Substitutions in a minibinder against tRNA-specific adenosine deaminase

The target is tRNA-specific adenosine deaminase from Alphaproteobacteria.

Target sequence: MTIALNLAQIAAESGEVPVGAVIINKSGQLIARAHNQVESPPDPVGHAEILALRAAAKIIGSPRLMQCDLIVTLEPCAMCAQAIAHARIRRLIFGAYNQNNGGVEHGARIFNQLSCHHQPEVIGGVEETAASCLLKAFFITRRQNNN

Starting binder sequence: QIQRQRNPNARIRLEIEVDERARQVIVRAYIRYRDGSEAPLRITTPIRRIEEELRRRGEYYEIRVPNQGGRYELELYPRDRRRLRFRARLRVHQ

Backbone model:
Amino acid sequence: MTIALNLAQIAAESGEVPVGAVIINKSGQLIARAHNQVESPPDPVGHAEILALRAAAKIIGSPRLMQCDLIVTLEPCAMCAQAIAHARIRRLIFGAYNQNNGGVEHGARIFNQLSCHHQPEVIGGVEETAASCLLKAFFITRRQNNN
Amino acid sequence: QIQRQRNPNARIRLEIEVDERARQVIVRAYIRYRDGSEAPLRITTPIRRIEEELRRRGEYYEIRVPNQGGRYELELYPRDRRRLRFRARLRVHQ
């Protein structure tokens, strides 16, 4: 989780929503890392999870990451949750809960849908306070700038 | 059977719930440190994965809790004993 939180901070410094993600293999080796990149360059699907999944698939040489864990600072949205299922991720580990835009334990709860054919093991709340504080600080700053 | 493990620096309290509608087991892990702070975790495991692991390993499913610092004392509080069909073993990763 520490590497993912550092990546989230980098996103915040670049004006992106501070979300960081890493993918590790069964042995705990780092395969891929990413942070949120939606604003620059403009990419409406440039979420940390999507970028990390794409990078890991390229490095491993497979679209199926069955021996990999995804560690992300924020509960994935519905788009990213379904992408995690497509990649056959073994375990999803996330920090902060995302009550408004989450798709795992909130919202659509993608892994519980009949149309979702793969369910990772999910561990939520890992370093939740640190991840939440980073997000809160980012949005407080932007509110002050916009107002 | 649910294995107990005691550590002097922290206490892990587990609440285990079976959600039959979603076909998953939910484990709420409350890690209490000596300073009185508590760090909750929520672990959701598909029943199919538990069944697959029990078929492969036999007698128990290993619940893996990330180490968030320190050593842990284990306590277990199952909410519904009739719905637990397997033995669980706790493993704390460093």
């Amino acid at each position: 989780m520490t590497i993912a939180l550092n990546l989230a901070q980098i996103a915040a410094e670049s004006g992106e929503v501070p979300v960081g993600a890493v993918i590790i293999n069964k042995s705990g080796q780092l395969i891929a890392r990413a942070h949120n990149q939606v604003e620059s360059p403009p990419d409406p699907v440039g979420h940390a999870e999507i970028l990390a999944l794409r990078a890991a698939a390229k490095i491993i040489g497979s679209p199926r990451l069955m021996q990999c864990d995804l560690i992300v600072t924020l509960e994935p949205c519905a788009m990213c949750a379904q992408a995690i299922a497509h990649a056959r991720i073994r375990r999803l580990i996330f920090g902060a809960y995302n009550q408004n835009n989450g798709g795992v334990e909130h919202g659509a709860r993608i892994f519980n849908q009949l149309s979702c054919h793969h369910q990772p093991e999910v561990i939520g709340g890992v370093e939740e306070t640190a991840a939440s504080c980073l997000l809160k600080a980012f949005f407080i700053t932007r509110r002050q700038n916009n107002n | 059977q649910i294995q107990r493990q005691r550590n002097p620096n922290a206490r892990i309290r587990l609440e285990i719930e079976v959600d039959e509608r979603a076909r998953q087991v939910i484990v709420r892990a409350y890690i209490r440190y000596r300073d009185g702070s508590e760090a909750p975790l929520r672990i959701t495991t598909p029943i199919r994965r538990i069944e697959e692991e029990l078929r492969r390993r036999g007698e128990y499913y290993e619940i893996r809790v990330p180490n968030q610092g320190g050593r842990y004392e284990l306590e277990l509080y199952p909410r519904d004993r009739r719905r637990l069909r397997f033995r669980a073993r706790l493993r704390v990763h460093q």

Changes in binding here come from how a structure prediction model rates each variant's interface, so structures and outcomes alike are computed, not measured.

The first round changes R to Y at position 64, in the binder's fifth strand, where the arginine only grazes target R91 and I123. Predicted affinity rises, and the variant becomes the running best. The tyrosine touches the same residues just as lightly, while binder P66 shifts from target I123 to I93. The benefit may come from removing a positive charge beside target R91.

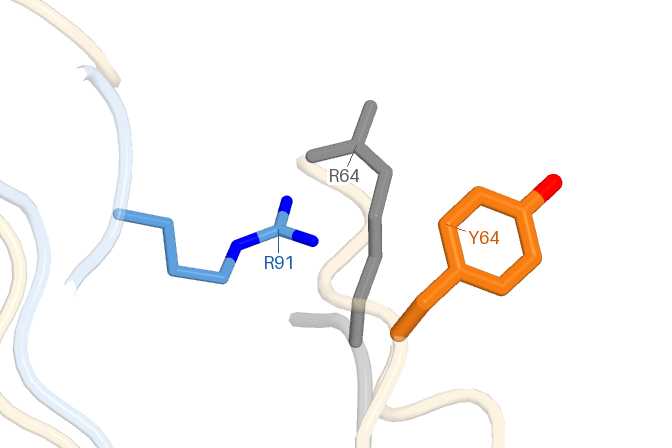
R to Y at position 64 beside target R91, with the old side chain gray, the new one orange and the target residue blue. Only one of the repeated predictions is pictured each time, with dashes for its possible hydrogen bonds; only those that persist from model to model count as bonds in the text.

Next comes P to Y at position 40, a binder loop residue in faint contact with target Y97, G124, G125 and E128. Predicted affinity falls sharply, so the proline stays. The variant cannot be placed reliably on the target. Perhaps proline's rigid ring shapes the entry into the binder's fourth strand, or tyrosine is too bulky here.

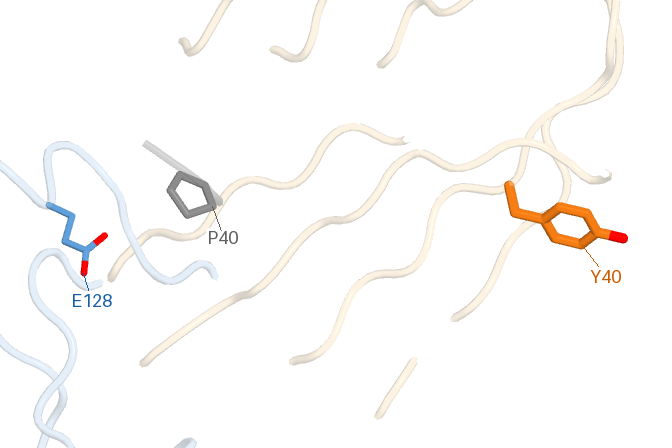
P to Y at position 40, overlaid on the earlier pose, with target E128.

Round three substitutes V to F at position 65, where the binder's fifth strand rests against target I123. This brings a rise in predicted affinity, and F65 is carried forward. The ring still lies against target I123, and binder N67 gains a hydrogen bond to the backbone of target E127. A larger hydrophobic side chain probably covers the isoleucine more fully.

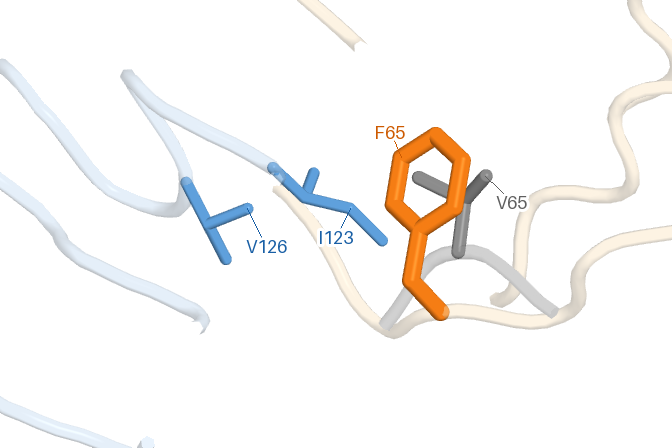
V to F at position 65, with target I123 and V126.

In the same strand, binder Y61 leans on target E121 and hydrogen-bonds to it. With Y to E at position 61, predicted affinity falls steeply, and the substitution is dropped. No dependable bound arrangement emerges. The likely trouble is that a hydrogen-bond donor has given way to a carboxylate facing another carboxylate.

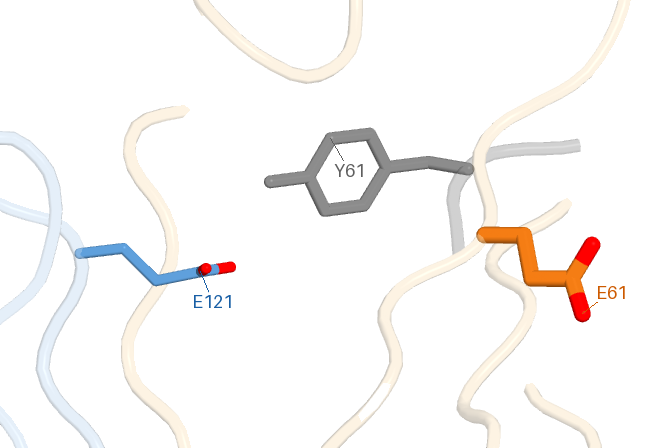
Y to E at position 61, with target E121.

Round five makes R to M at position 42, in the binder's fourth strand. The arginine forms a salt bridge with target E105, and its backbone pairs with that of target G124. Predicted affinity falls, leaving the running best as it was. Methionine preserves the pairing, still touches target E105 and adds a hydrogen bond from its backbone to target Y97, but these apparently do not repay the lost salt bridge.

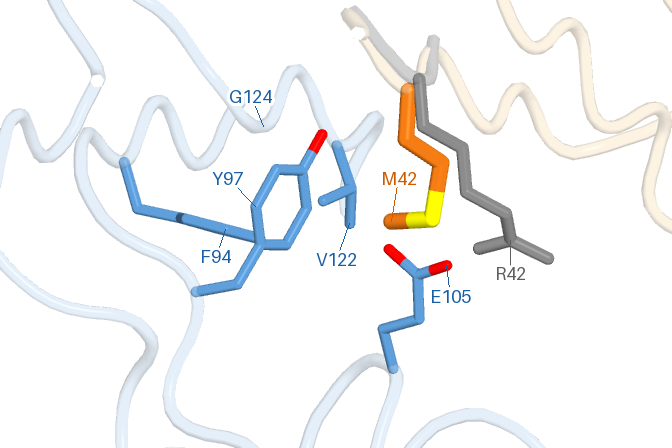
R to M at position 42, among target F94, Y97, E105, V122 and G124.

The next substitution is P to V at position 66, a fifth-strand residue that just brushes target V126. There is a large fall in predicted affinity, and valine is not kept. The model finds no convincing placement for the binder, and proline's slight contact does not explain so great a loss.

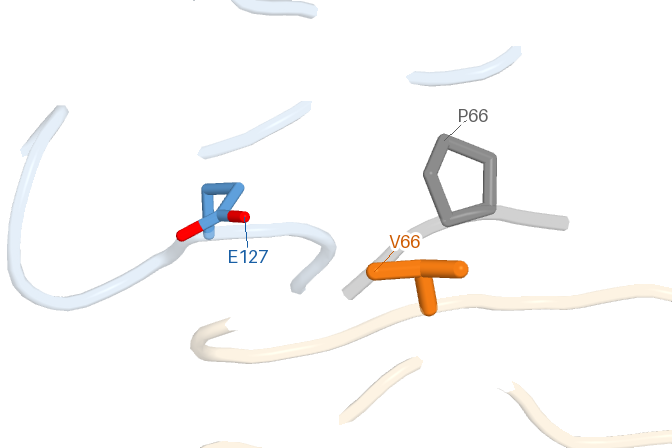
P to V at position 66, overlaid on the earlier pose, with target E127.

Round seven changes G to D at position 69, in a binder loop at the edge of target E127. Predicted affinity is about the same, and the running best retains glycine. The aspartate finds no lasting partner. Binder Q68 loses its hydrogen bond to target E127 while binder R49 gains one to the backbone of target Q119, so small shifts may cancel.

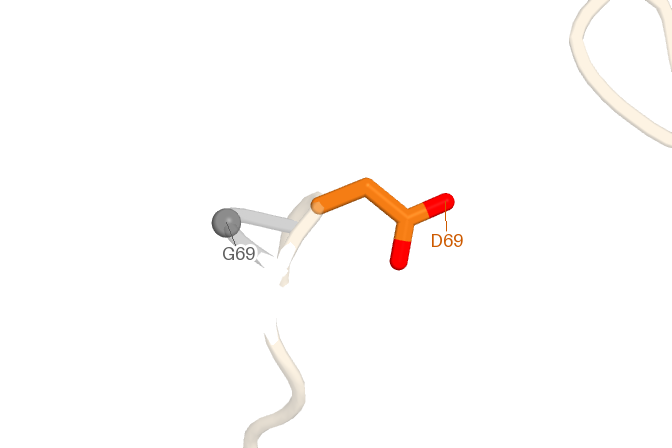
G to D at position 69, with no target residue near enough to draw.

Round eight combines P to R at position 40, R to E at position 48 and D to Q at position 80. Binder P40 skims target Y97, G124 and G125, whereas R48 in the binder's helix and D80 in one of its loops have no persistent target contact. Predicted affinity falls heavily, and none is kept. The complex is too uncertain to interpret. Losing P40 is a plausible cause, given the tyrosine result there, but the other substitutions could contribute.

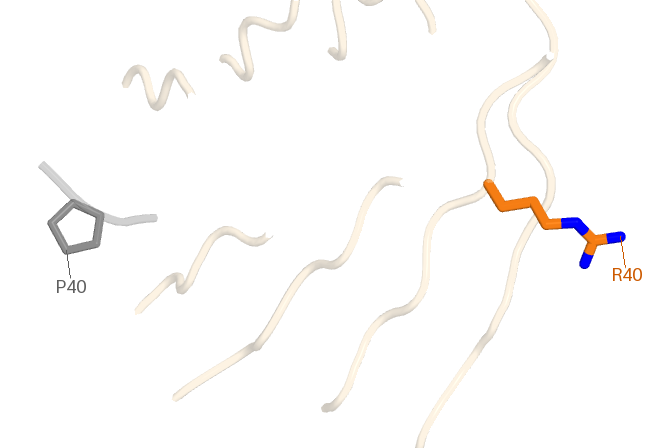
P to R at position 40, overlaid on the earlier pose, with no target residue near enough to draw.

Binder Q24, in the third strand, lies against target Q119. On changing Q to V at position 24, predicted affinity falls a long way, so glutamine remains. The prediction does not settle on a binding mode. My reading is that the polar target loop around N112 and Q119 is a poor home for a side chain unable to hydrogen-bond.

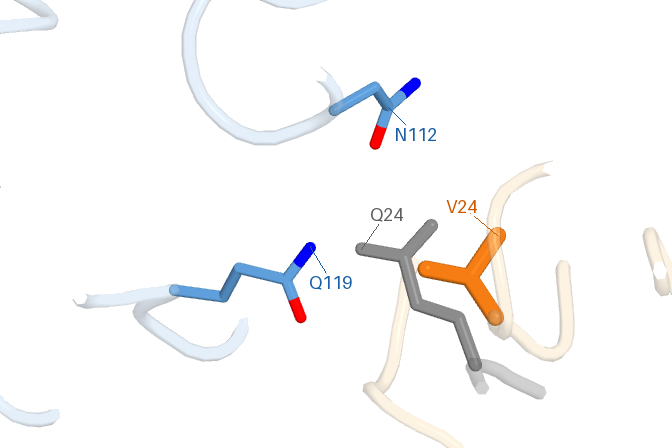
Q to V at position 24, with target N112 and Q119.

Round ten tries R to D at position 49, in the binder's helix. The arginine lies along target R90 and hydrogen-bonds to its backbone. The result is a steep fall in predicted affinity, and R49 stays. There is no trustworthy model of this complex, but aspartate is short and cannot donate to a backbone carbonyl, and nearby target E121 may repel it.

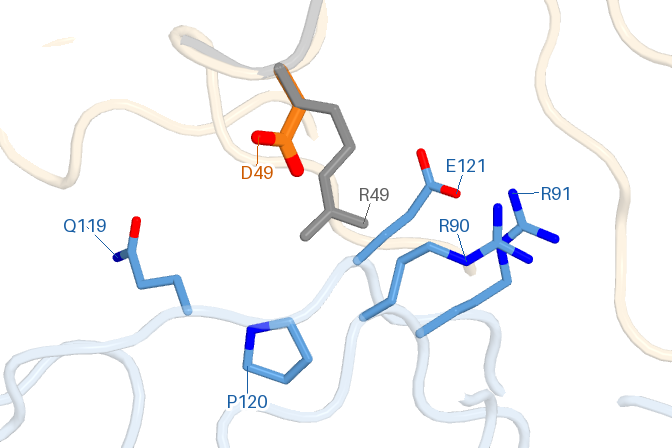
R to D at position 49, overlaid on the earlier pose, with target R90, R91, Q119, P120 and E121.

Round eleven makes P to E at position 66, where the proline still has only glancing contact with target V126. Predicted affinity rises, and E66 joins the running best. Glutamate hardly touches the target either, but the backbone of binder Y64 now bonds to target R91, binder R49 bonds to the backbone of target Q119, and binder Q68 settles against target E127. Since valine fared badly, removing proline is not enough. A polar side chain may suit this apparently exposed spot and let its neighbours adjust.

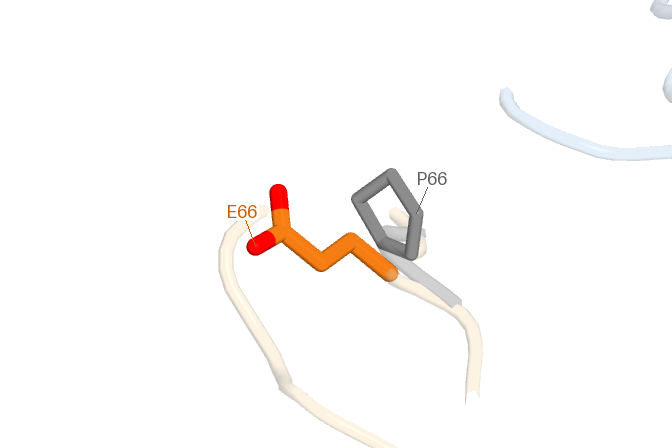
P to E at position 66, with no target residue near enough to draw.

In this running best, binder Q24 hydrogen-bonds to target N112, and the next substitution is Q to D at position 24. Predicted affinity falls, and the variant is set aside. Aspartate loses the bond and scarcely reaches target N112 or Q119. It may be too short, or its charge may be costly against this loop.

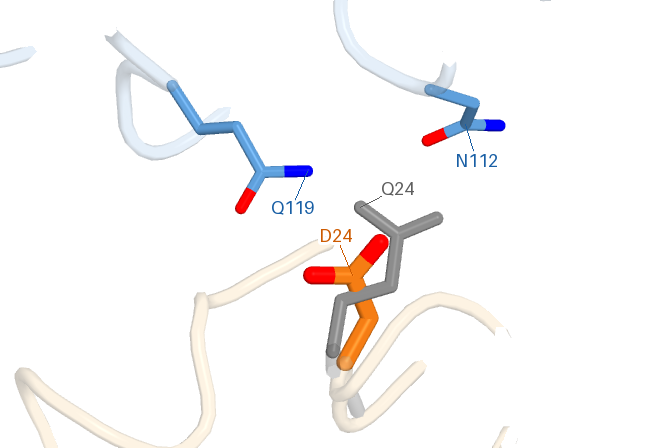
Q to D at position 24, with target N112 and Q119.

Round thirteen brings together Q to T at position 24, R to Y at position 42 and Y to E at position 64. Beforehand, binder Q24 bonds to target N112, binder R42 forms its salt bridge with target E105, and the backbone of binder Y64 bonds to target R91. Predicted affinity rises, and all three are carried forward.

Binder T24 now rests against target Q119, and binder E64 keeps the backbone bond to target R91. Binder Y42 spreads across target F94, Y97, E105 and V122, with its backbone bonded to target Y97 and G124. Meanwhile binder R28 takes over the salt bridge to target E105. Broader aromatic packing with the charge still paired is an attractive explanation, though this round cannot credit any one substitution.

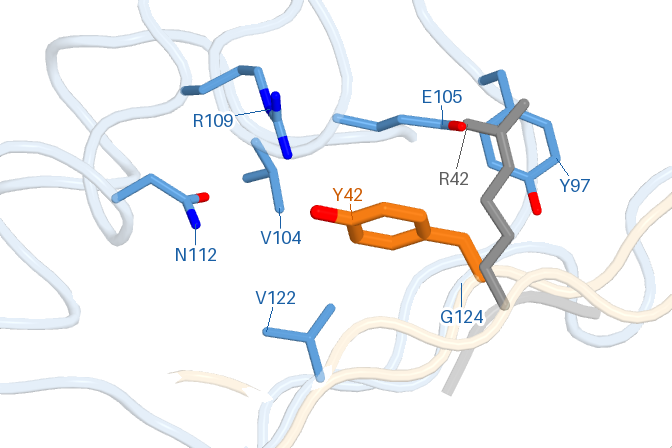
R to Y at position 42, among target Y97, V104, E105, R109, N112, V122 and G124.

Next is Q to P at position 68, a binder loop residue whose backbone hydrogen-bonds to target E127. A fall in predicted affinity follows, and glutamine is retained. Proline sits against target E127 but the bond is gone, probably because proline has no backbone NH to donate.

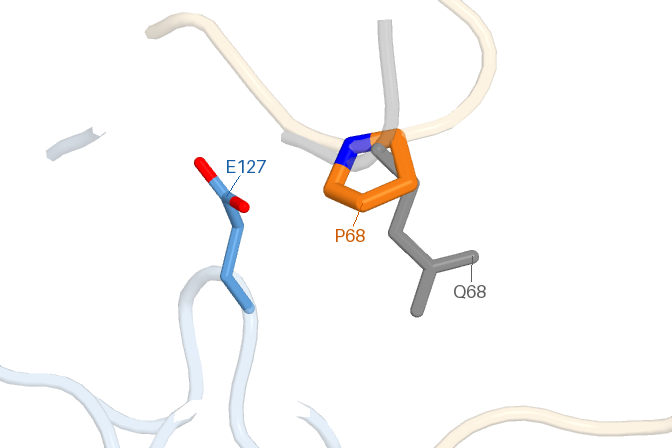
Q to P at position 68, with target E127.

Round fifteen changes R to M at position 28, in the binder's third strand. This arginine pairs with target E105 but also lies near the positive charge of target R109. Predicted affinity falls sharply, so R28 stays. Methionine makes no consistent target contact, and binder T24, A39 and Y42 lose touch with target Q119, E128 and F94, respectively. The salt bridge seems to outweigh any repulsion and may help seat this side of the binder.

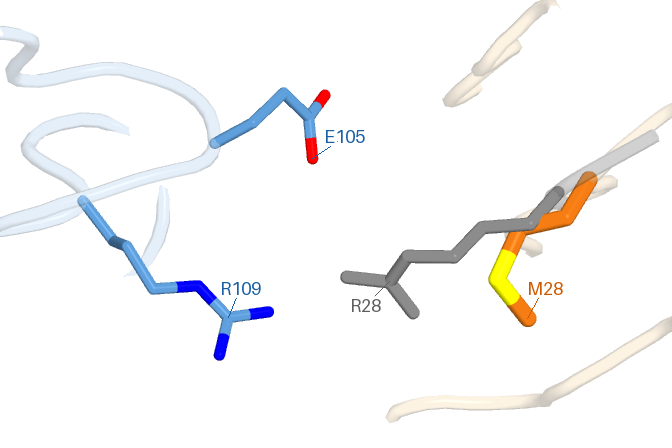
R to M at position 28, with target E105 and R109.

Binder A22 sits in a loop against target N112, its backbone hydrogen-bonded to target Q119. With A to L at position 22, predicted affinity falls far below that of the running best, and alanine is kept. The binder's position becomes uncertain. Leucine is probably too large for a place where the two loops approach so closely.

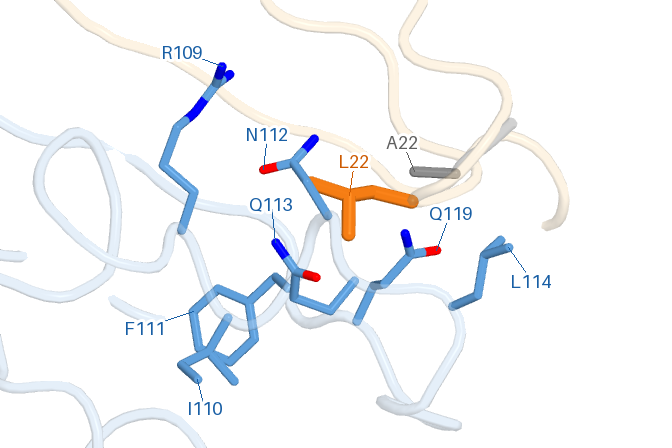
A to L at position 22, overlaid on the earlier pose, with target R109 through L114 and Q119.

Round seventeen makes T to Q at position 24, replacing the threonine that lies against target Q119. Predicted affinity holds roughly level, and the running best keeps T24. Glutamine recovers its hydrogen bond to target N112, apparently an even trade. This suggests that the gain in round thirteen comes from position 42, position 64 or both.

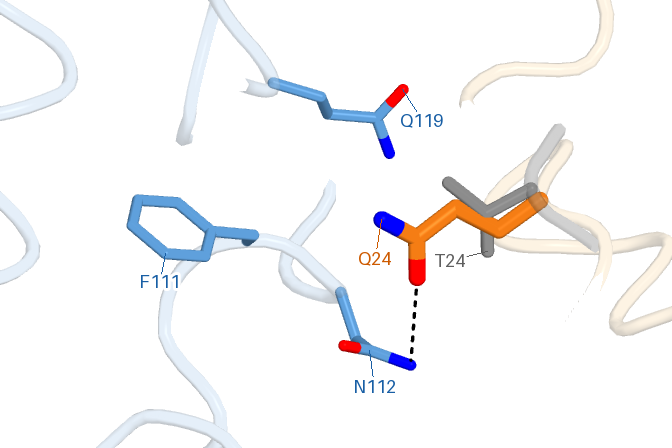
T to Q at position 24, with target F111, N112 and Q119.

Round eighteen substitutes Y to T at position 42, where the tyrosine contacts target F94, Y97, E105 and V122. Predicted affinity falls, and tyrosine remains. Threonine keeps only the contact with target E105 and the backbone pairing with target G124, and binder R28 loses its salt bridge. The ring probably both covers this patch and helps position the neighbouring arginine.

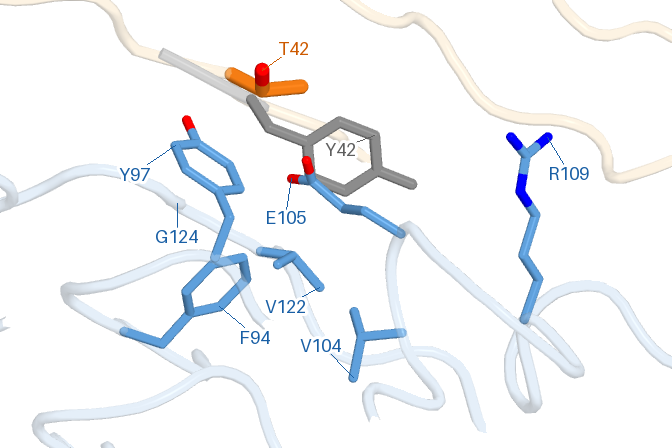
Y to T at position 42, among target F94, Y97, V104, E105, R109, V122 and G124.

The best design overall is the one from round thirteen, with predicted affinity far above that of the start. It differs from the starting binder by T24, Y42, E64, F65 and E66.

Its sequence: QIQRQRNPNARIRLEIEVDERARTVIVRAYIRYRDGSEAPLYITTPIRRIEEELRRRGEYYEIEFENQGGRYELELYPRDRRRLRFRARLRVHQ

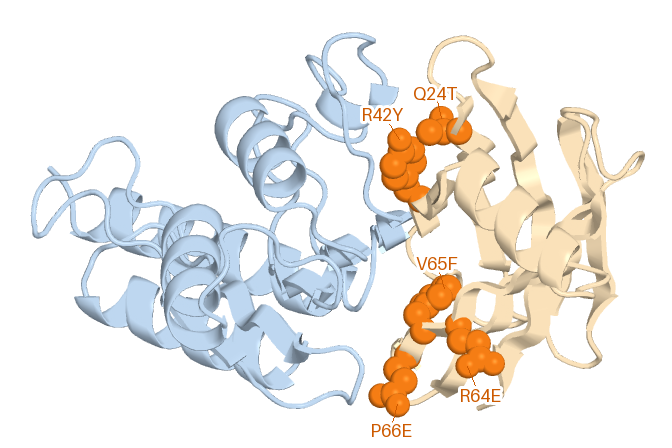
The whole final complex, with the target pale blue, the binder pale orange and the side chains that differ from the start as orange spheres.

The predictions favor a binder that runs a strand alongside target E121 to G125, with the backbones of binder positions 42 and 44 paired to target G124 and V122. Hydrophobic side chains at binder positions 43, 63 and 65 cover target I123, and phenylalanine is preferred to valine at 65. Target E105 appears to need a positive partner. Arginine at binder position 42 can serve, but the best arrangement has arginine at 28 and tyrosine at 42, reaching target F94 and Y97.

Around this core, the predictions favor tyrosine at binder position 61 to bond with target E121, and arginine at 49 to reach the backbone of target R90 and Q119. Facing the target loop around N112 and Q119, the binder does best with a small residue at 22 and a neutral polar one, threonine or glutamine, at 24. Glutamate suits binder position 66, and at 64 tyrosine improves on arginine, with glutamate tested only in combination.

The changes to avoid in the binder, by these predictions, are aspartate at 24 or 49, glutamate at 61, valine at 24 or 66, bulk at 22, proline at 68, a large residue in place of P40, and anything that leaves target E105 without its salt bridge.